# Swaps in a minibinder against a YbaB/EbfC family protein

The target is the YbaB/EbfC DNA-binding family protein from Gandjariella thermophila.

Target sequence: MPSSGPDDMERQIDQWAAQVHDKARRYQELKEDLAAISSTATAANGAIKVTVGASGLLTNLELTEDVRTMRAHYLAAQIMDAIRKAQSTLGAQVTELMQQRVGEDTQSIAVVAANYARQFPQPDEQDEGRVADNDGILDSLRGSATRRSP

Starting binder: SVLEQFREEQQEQLREVMRLAIKLVYRRAESDDDGLDEAIEDPVEVFRQILRDADTALENLPEIFRMLGIPA

Predicted complex (target, then binder):
């Protein structure tokens, strides 16, 4: 093992400079990957299609003409369901990209994962006490007579 | 906060690299390595590169949190 002479010190500086450069580059690449995240979900047999970005922001909403036969509250509920479905996949996607690009930053990954789980829970975690069925055409006829939660 | 901890860690790494770079400059000046002067051919540019990468690293995580909608 070489002694800590000038050549060894120069090698240490070069290695540390390379590490700083590589870390900056990997975070820059992560920003690009996150900007490209697009999660899509459908509802109402494909009549509703939504797209969200990494932040959960709705970036696209597509409706087919089939929505014209839907009651307004059913249509609204189906759109919100599609949004929640699309958003619920974001945590896994974002944390996987972070693991790939900056996996050593375990604290940041943990904070991001916790934020996504809180902000965008999986559908079964969120909604035990409400009407969760997707037969909304009949829902106004039945009212809120059935509760699915305990 | 995680952003403050990230900034502090990056700044500490930069201080350590800077201490080593300063030591290298002083040791080469004392060693009088005229036959090896090309080994330190541009320490100013090495220093500038470290600073540019450090600025990028210090801005990256706060910007990522901003992109994800996570409060700073």

All structures and binding changes here are computed predictions, not experimental observations.

## Step 1: glutamine 13 to aspartate

Gln13, on the binder's first helix, has no stable contact with the target. Even so, aspartate here is predicted to be harmful, and the variant cannot be placed reliably. The contacts offer no explanation, though aspartate is generally a poorer helix former than glutamine.

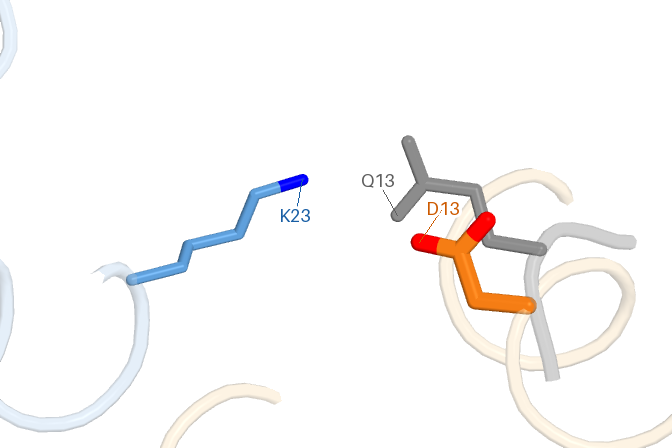
Glutamine 13 to aspartate near target Lys23, with the old side chain gray, the new one orange and target residues blue. These views use one predicted model apiece and draw its polar contacts as dashes; a bond that most other predictions lack is treated as absent in the text.

## Step 2: asparagine 60 to tyrosine, glutamate 63 to glutamine

On the binder's second helix, Asn60 rests against target Tyr27 and hydrogen-bonds to Lys31 and the Ala24 backbone. Binder Glu63 forms a salt bridge with that same lysine.

The pair is predicted to be harmful, leaving the binding mode uncertain. Disturbing both polar partners of Lys31 is a plausible cause, but the two swaps cannot be separated.

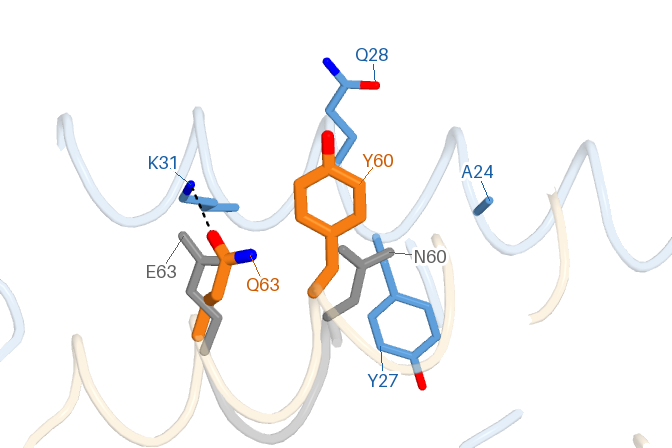
Asparagine 60 to tyrosine and glutamate 63 to glutamine, with target Ala24, Tyr27, Gln28 and Lys31.

## Step 3: methionine 67 to tryptophan

Binder Met67, late in the second helix, lies against target Lys31, Leu34 and Ala35. Tryptophan is predicted to be harmful, and no dependable arrangement emerges. A rigid double ring may not fit where flexible methionine does.

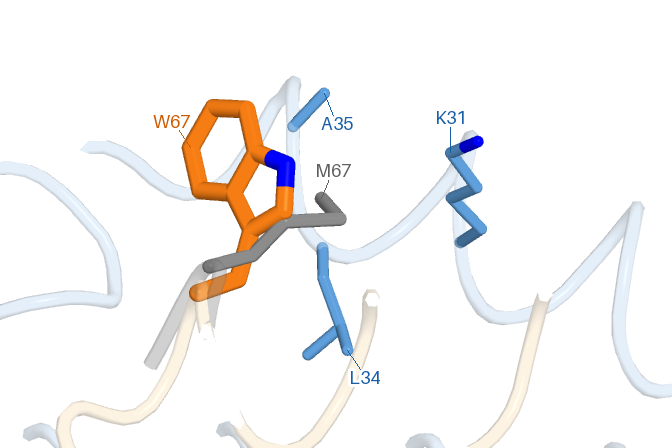
Methionine 67 to tryptophan beside target Lys31, Leu34 and Ala35.

## Step 4: asparagine 60 to lysine, methionine 67 to serine

These swaps replace two binder residues that touch target Lys31, one by hydrogen bonding and one by packing. The prediction is that they are harmful together, with no clear docking position. Lysine could repel Lys31, and serine offers little hydrophobic surface to target Leu34; either might be responsible.

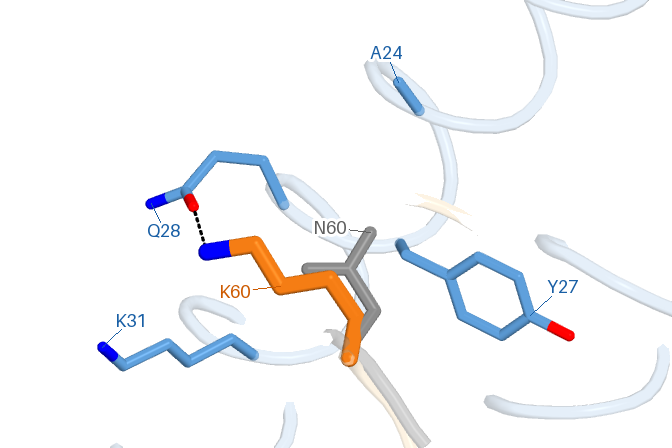
Asparagine 60 to lysine, with target Ala24, Tyr27, Gln28 and Lys31.

## Step 5: glutamate 16 to valine, alanine 21 to tryptophan

In the binder's first helix, Glu16 leans on target Trp16, while Ala21 just grazes Ile13. This combination is predicted to be harmless but brings no gain, so the parent sequence stays.

Val16 still meets the target's tryptophan, and Trp21 hardly reaches Ile13. The extra hydrophobic surface apparently finds little to bury itself against.

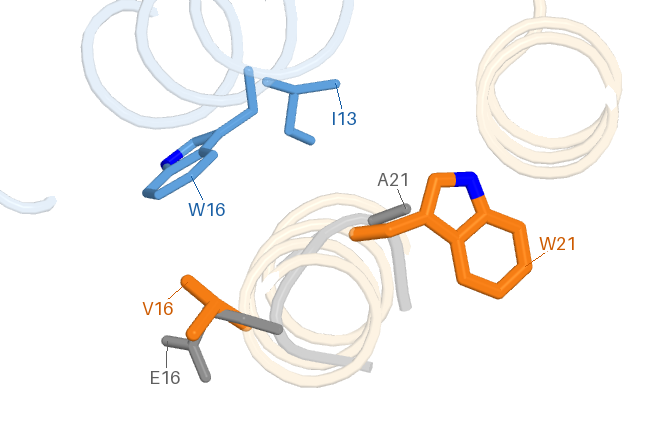
Glutamate 16 to valine and alanine 21 to tryptophan, near target Ile13 and Trp16.

## Step 6: leucine 61 to asparagine, leucine 68 to threonine

Both leucines are on the binder's second helix. Leu61 touches target Tyr27 and Ser108, and Leu68 sits among Leu34, Val94, Val112 and Tyr116.

Replacing them is predicted to be harmful, and the binder's placement becomes uncertain. Polar side chains probably suit this largely greasy surface poorly, though each swap's share is unknown.

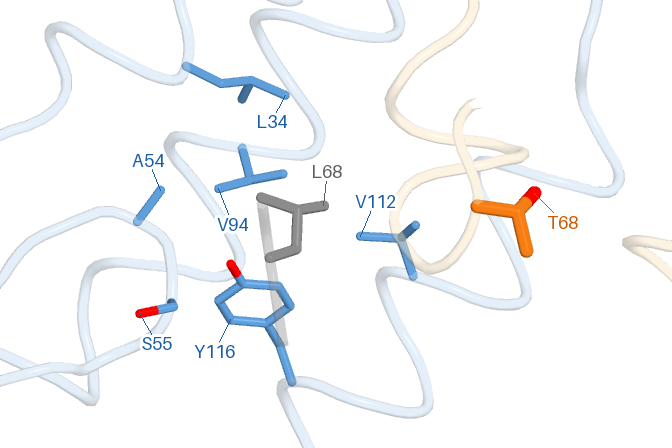
Leucine 68 to threonine, overlaid on the parent's pose, among target Leu34, Val94, Val112 and Tyr116.

## Step 7: phenylalanine 6 to histidine, leucine 24 to tyrosine

Binder Phe6 contacts target Tyr27. Farther along the first helix, Leu24 covers target Met9, Glu10 and Ile13. Together the swaps are predicted to be helpful, and this variant becomes the parent sequence.

His6 only brushes Tyr27, and Tyr24 keeps Met9 and Glu10 but leaves Ile13. Binder Leu61 also loses target Ser108, and Ile64 loses Tyr27. These losses do not explain the gain, and neither swap can be credited alone.

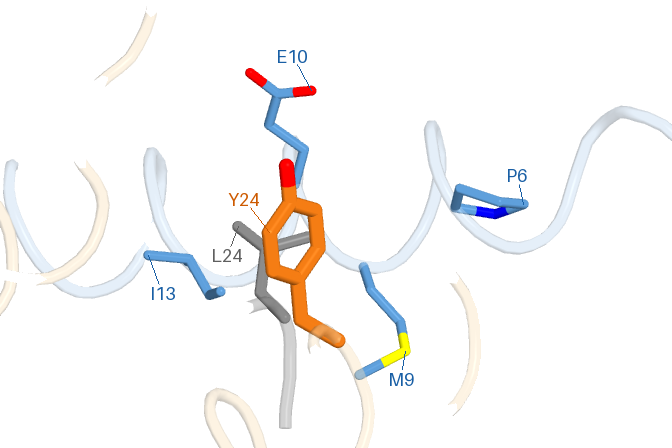
Leucine 24 to tyrosine, with target Pro6, Met9, Glu10 and Ile13.

## Step 8: tyrosine 24 to asparagine

The binder's new Tyr24 lies against Met9 and Glu10, near the start of a target helix. Asparagine in its place is predicted to be very helpful, and joins His6 in the parent sequence.

Asn24 nestles against target Pro6 and Met9, and binder Arg28 gains a salt bridge to Glu10. Binder Val17 picks up target Ile13, while Ile50 moves from Ala17 to Trp16 as binder Glu16 and Leu20 leave that ring. A smaller, polar side chain may let the helices settle into a better alignment.

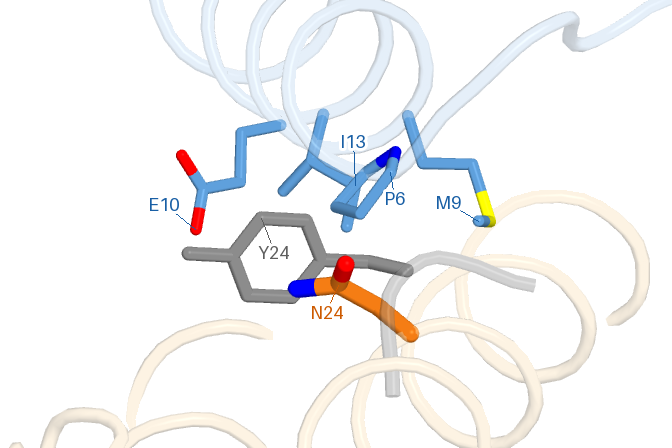
Tyrosine 24 to asparagine, with target Pro6, Met9, Glu10 and Ile13.

## Step 9: glutamine 10 to leucine, aspartate 53 to alanine

Binder Gln10, in the first helix, makes no lasting target contact. Asp53, in the second, touches target Trp16 and hydrogen-bonds to His21.

The double swap is predicted to be very harmful, with no trustworthy complex. Alanine cannot supply that hydrogen bond, but this step alone cannot clear the leucine.

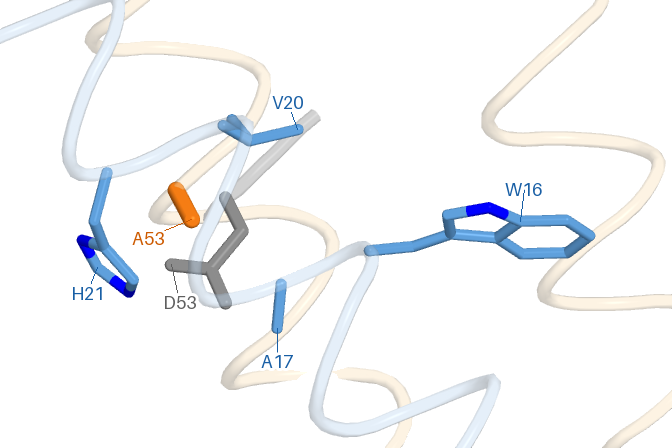
Aspartate 53 to alanine, with target Trp16, Ala17, Val20 and His21.

## Step 10: valine 2 to alanine, aspartate 42 to histidine

Val2, at the tip of the binder's first helix, fits against target Gln107, Ser108 and Val111. Binder Asp42 is in a loop, without a regular target partner.

Changing both is predicted to be very harmful, and the docking is unresolved. Lost valine packing, an altered loop or both could be at fault.

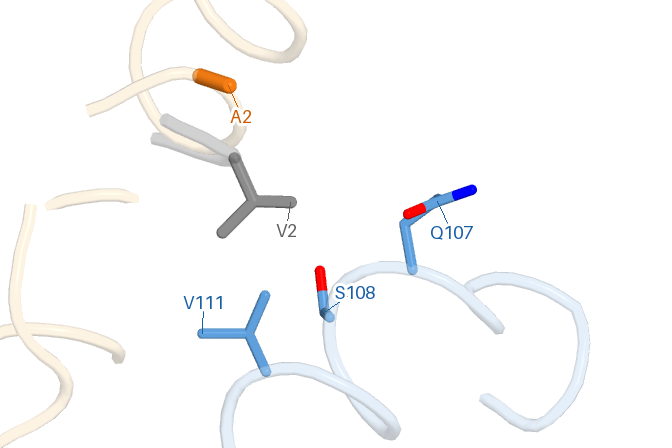
Valine 2 to alanine, overlaid on the parent's pose, with target Gln107, Ser108 and Val111.

## Step 11: leucine 20 to alanine, aspartate 42 to histidine

The same loop swap now accompanies one at binder Leu20, which spans target Met9, Gln12 and Ile13. This pairing is predicted to be very harmful.

Ala20 reaches only Ile13. His42 touches target Glu10 and hydrogen-bonds to Asp14, and binder Asn60 regains its hydrogen bonds. However, binder Val17 loses Ile13, and Ile50 and Asp53 lose Trp16. The lost packing seems to outweigh the added polar contacts.

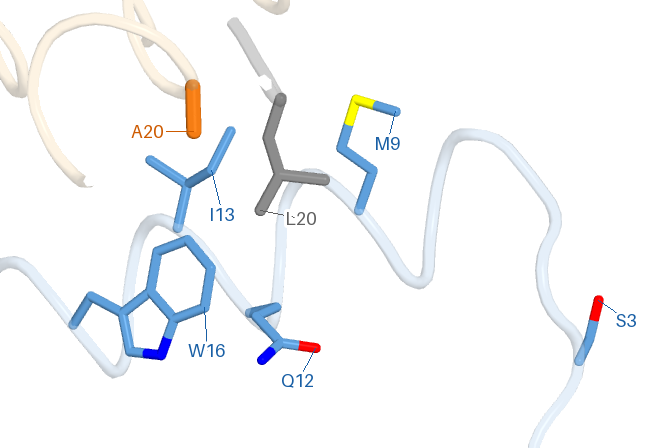
Leucine 20 to alanine, with target Met9, Gln12, Ile13 and Trp16.

## Step 12: valine 2 to alanine

Here binder Val2, the partner of target Gln107, Ser108 and Val111, is shortened on its own. That is predicted to be very harmful, again without a reliable placement. The branched side chain probably pins down this end of the helix in a way a methyl group cannot.

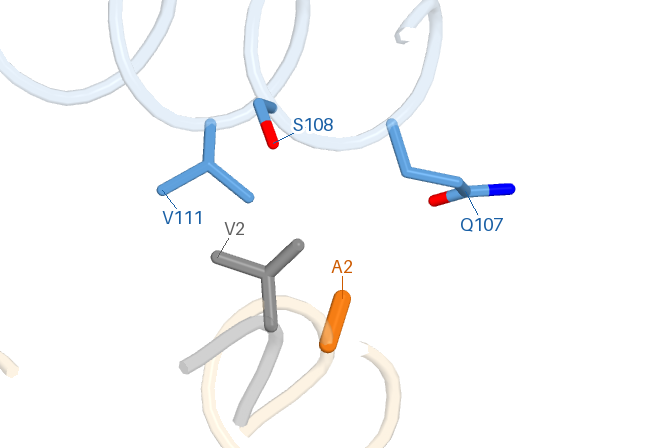
Valine 2 to alanine, overlaid on the parent's pose, beside target Gln107, Ser108 and Val111.

## Step 13: glutamate 63 to lysine

Binder Glu63 packs and ion-pairs with target Lys31. Reversing its charge is predicted to be very harmful, and no convincing binding mode remains. Repulsion likely replaces attraction. Step 2, which removed this negative charge alongside another swap, points the same way.

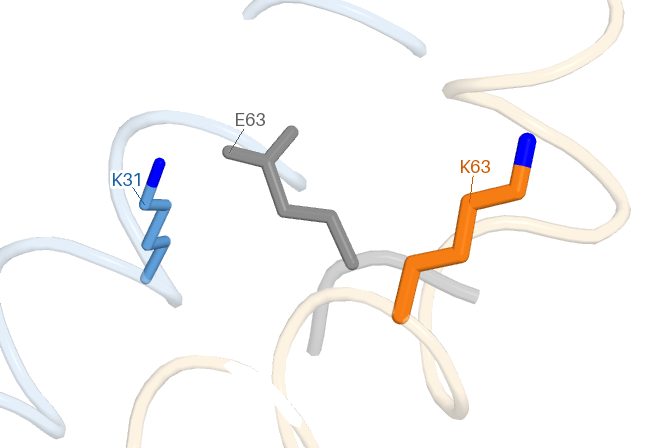
Glutamate 63 to lysine beside target Lys31.

## Step 14: aspartate 53 to alanine

Binder Asp53, which touches target Trp16 and bonds to His21, is now swapped with Gln10 intact. Alanine alone is predicted to be very harmful, leaving the complex poorly defined. The lost hydrogen bond and packing are the likely reason, and would suffice to explain step 9.

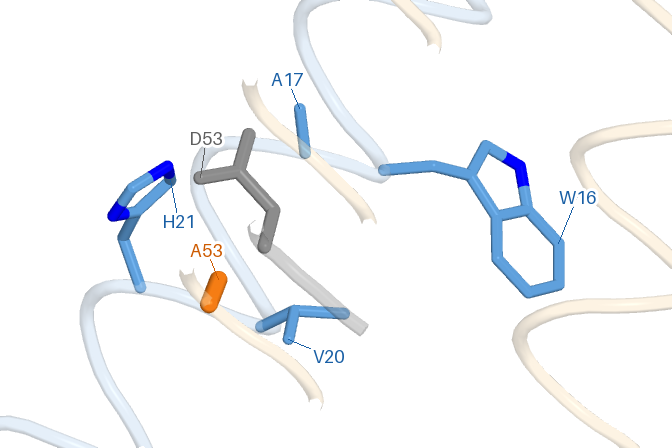
Aspartate 53 to alanine, near target Trp16, Ala17, Val20 and His21.

## Step 15: aspartate 42 to histidine

This step isolates the swap at binder Asp42, the loop residue with no persistent target contact. It is predicted to be very harmful.

His42 again meets target Glu10 and bonds to Asp14. Meanwhile binder Val17 loses Ile13, Leu20 loses Gln12, and Ile50 slips from Trp16 back to Ala17. The new loop contact may pull the binder out of the alignment reached in step 8.

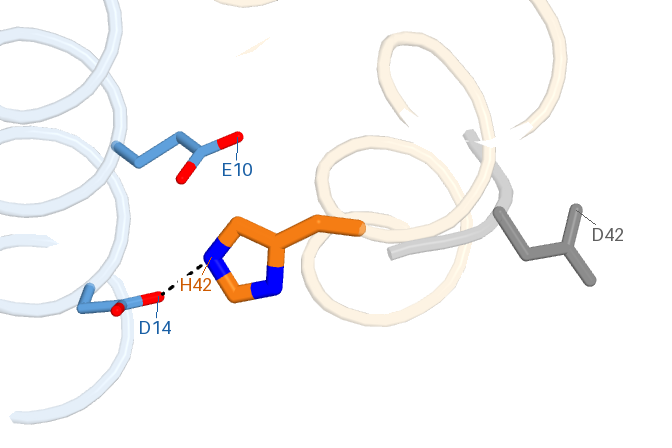
Aspartate 42 to histidine, with the parent overlaid on the new pose, near target Glu10 and Asp14.

## Step 16: leucine 20 to alanine

Only binder Leu20 changes this time, the residue covering target Met9, Gln12 and Ile13. The result is predicted to be very harmful. Ala20 holds no consistent target contact, suggesting that leucine's length is needed to bridge the helices.

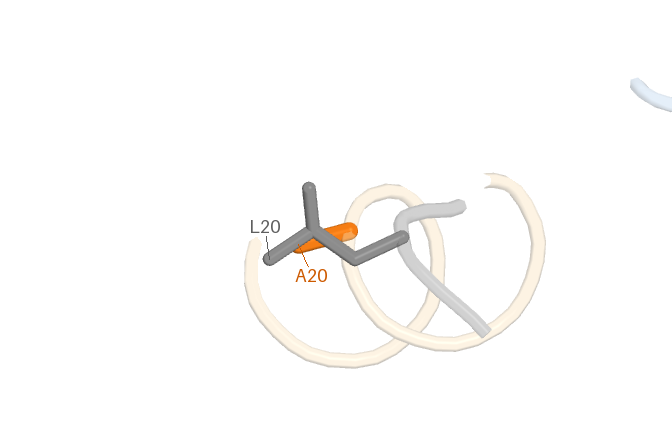
Leucine 20 to alanine, with the parent overlaid on the new pose and no target residue close enough to draw.

## Step 17: glutamine 5 to asparagine, alanine 57 to threonine

In the parent sequence, Gln5 has no settled target contact, while Ala57 on the second helix sits against target Val20. These swaps are predicted to be very harmful, and the pose is uncertain. Threonine may crowd Val20, or asparagine may weaken the first helix; their effects are not separated.

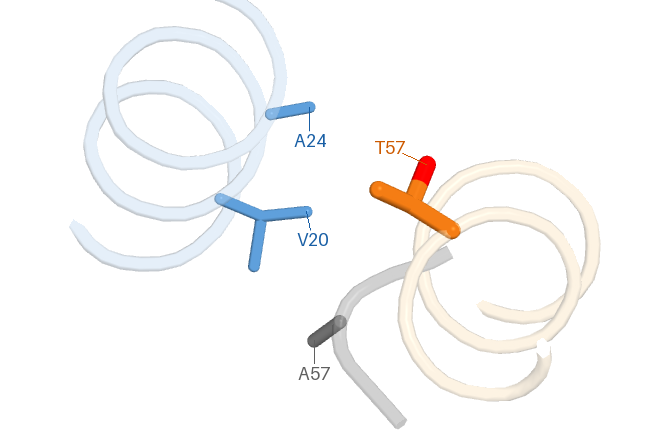
Alanine 57 to threonine, overlaid on the parent's pose, near target Val20 and Ala24.

## The resulting design

The best design comes from step 8 and carries phenylalanine 6 to histidine and leucine 24 to asparagine. It is predicted to bind far better than the start, with a confidently modelled interface.

Final binder: SVLEQHREEQQEQLREVMRLAIKNVYRRAESDDDGLDEAIEDPVEVFRQILRDADTALENLPEIFRMLGIPA

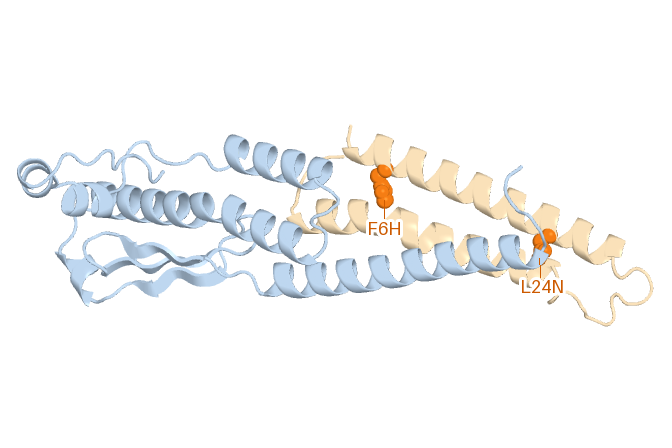
The final complex, with the target pale blue, the binder pale orange and the changed side chains as orange spheres.

## What this target wants

On the binder's first helix, the predictions favor hydrophobic side chains larger than alanine at two positions: Val2 against target Gln107, Ser108 and Val111, and Leu20 against Met9, Gln12 and Ile13. At position 24, compact asparagine is preferred over tyrosine, with Arg28 nearby pairing with target Glu10.

On the second helix, they favor Asp53 for target His21, Glu63 for Lys31, and methionine over tryptophan at 67. Binder Ile64, Phe65 and Leu68, with the loop residue Ile70, cover the hydrophobic patch around target Leu34, Val94, Val111 and Val112. Keeping Ala57, Asn60, Leu61 and Leu68 looks prudent, although each was changed only in a pair.

The predictions argue against trimming positions 2, 20 or 53 to alanine, or placing a positive charge opposite target Lys31. They also disfavor Asp13 and His42 in the binder, so a position without a target contact is not necessarily free to change.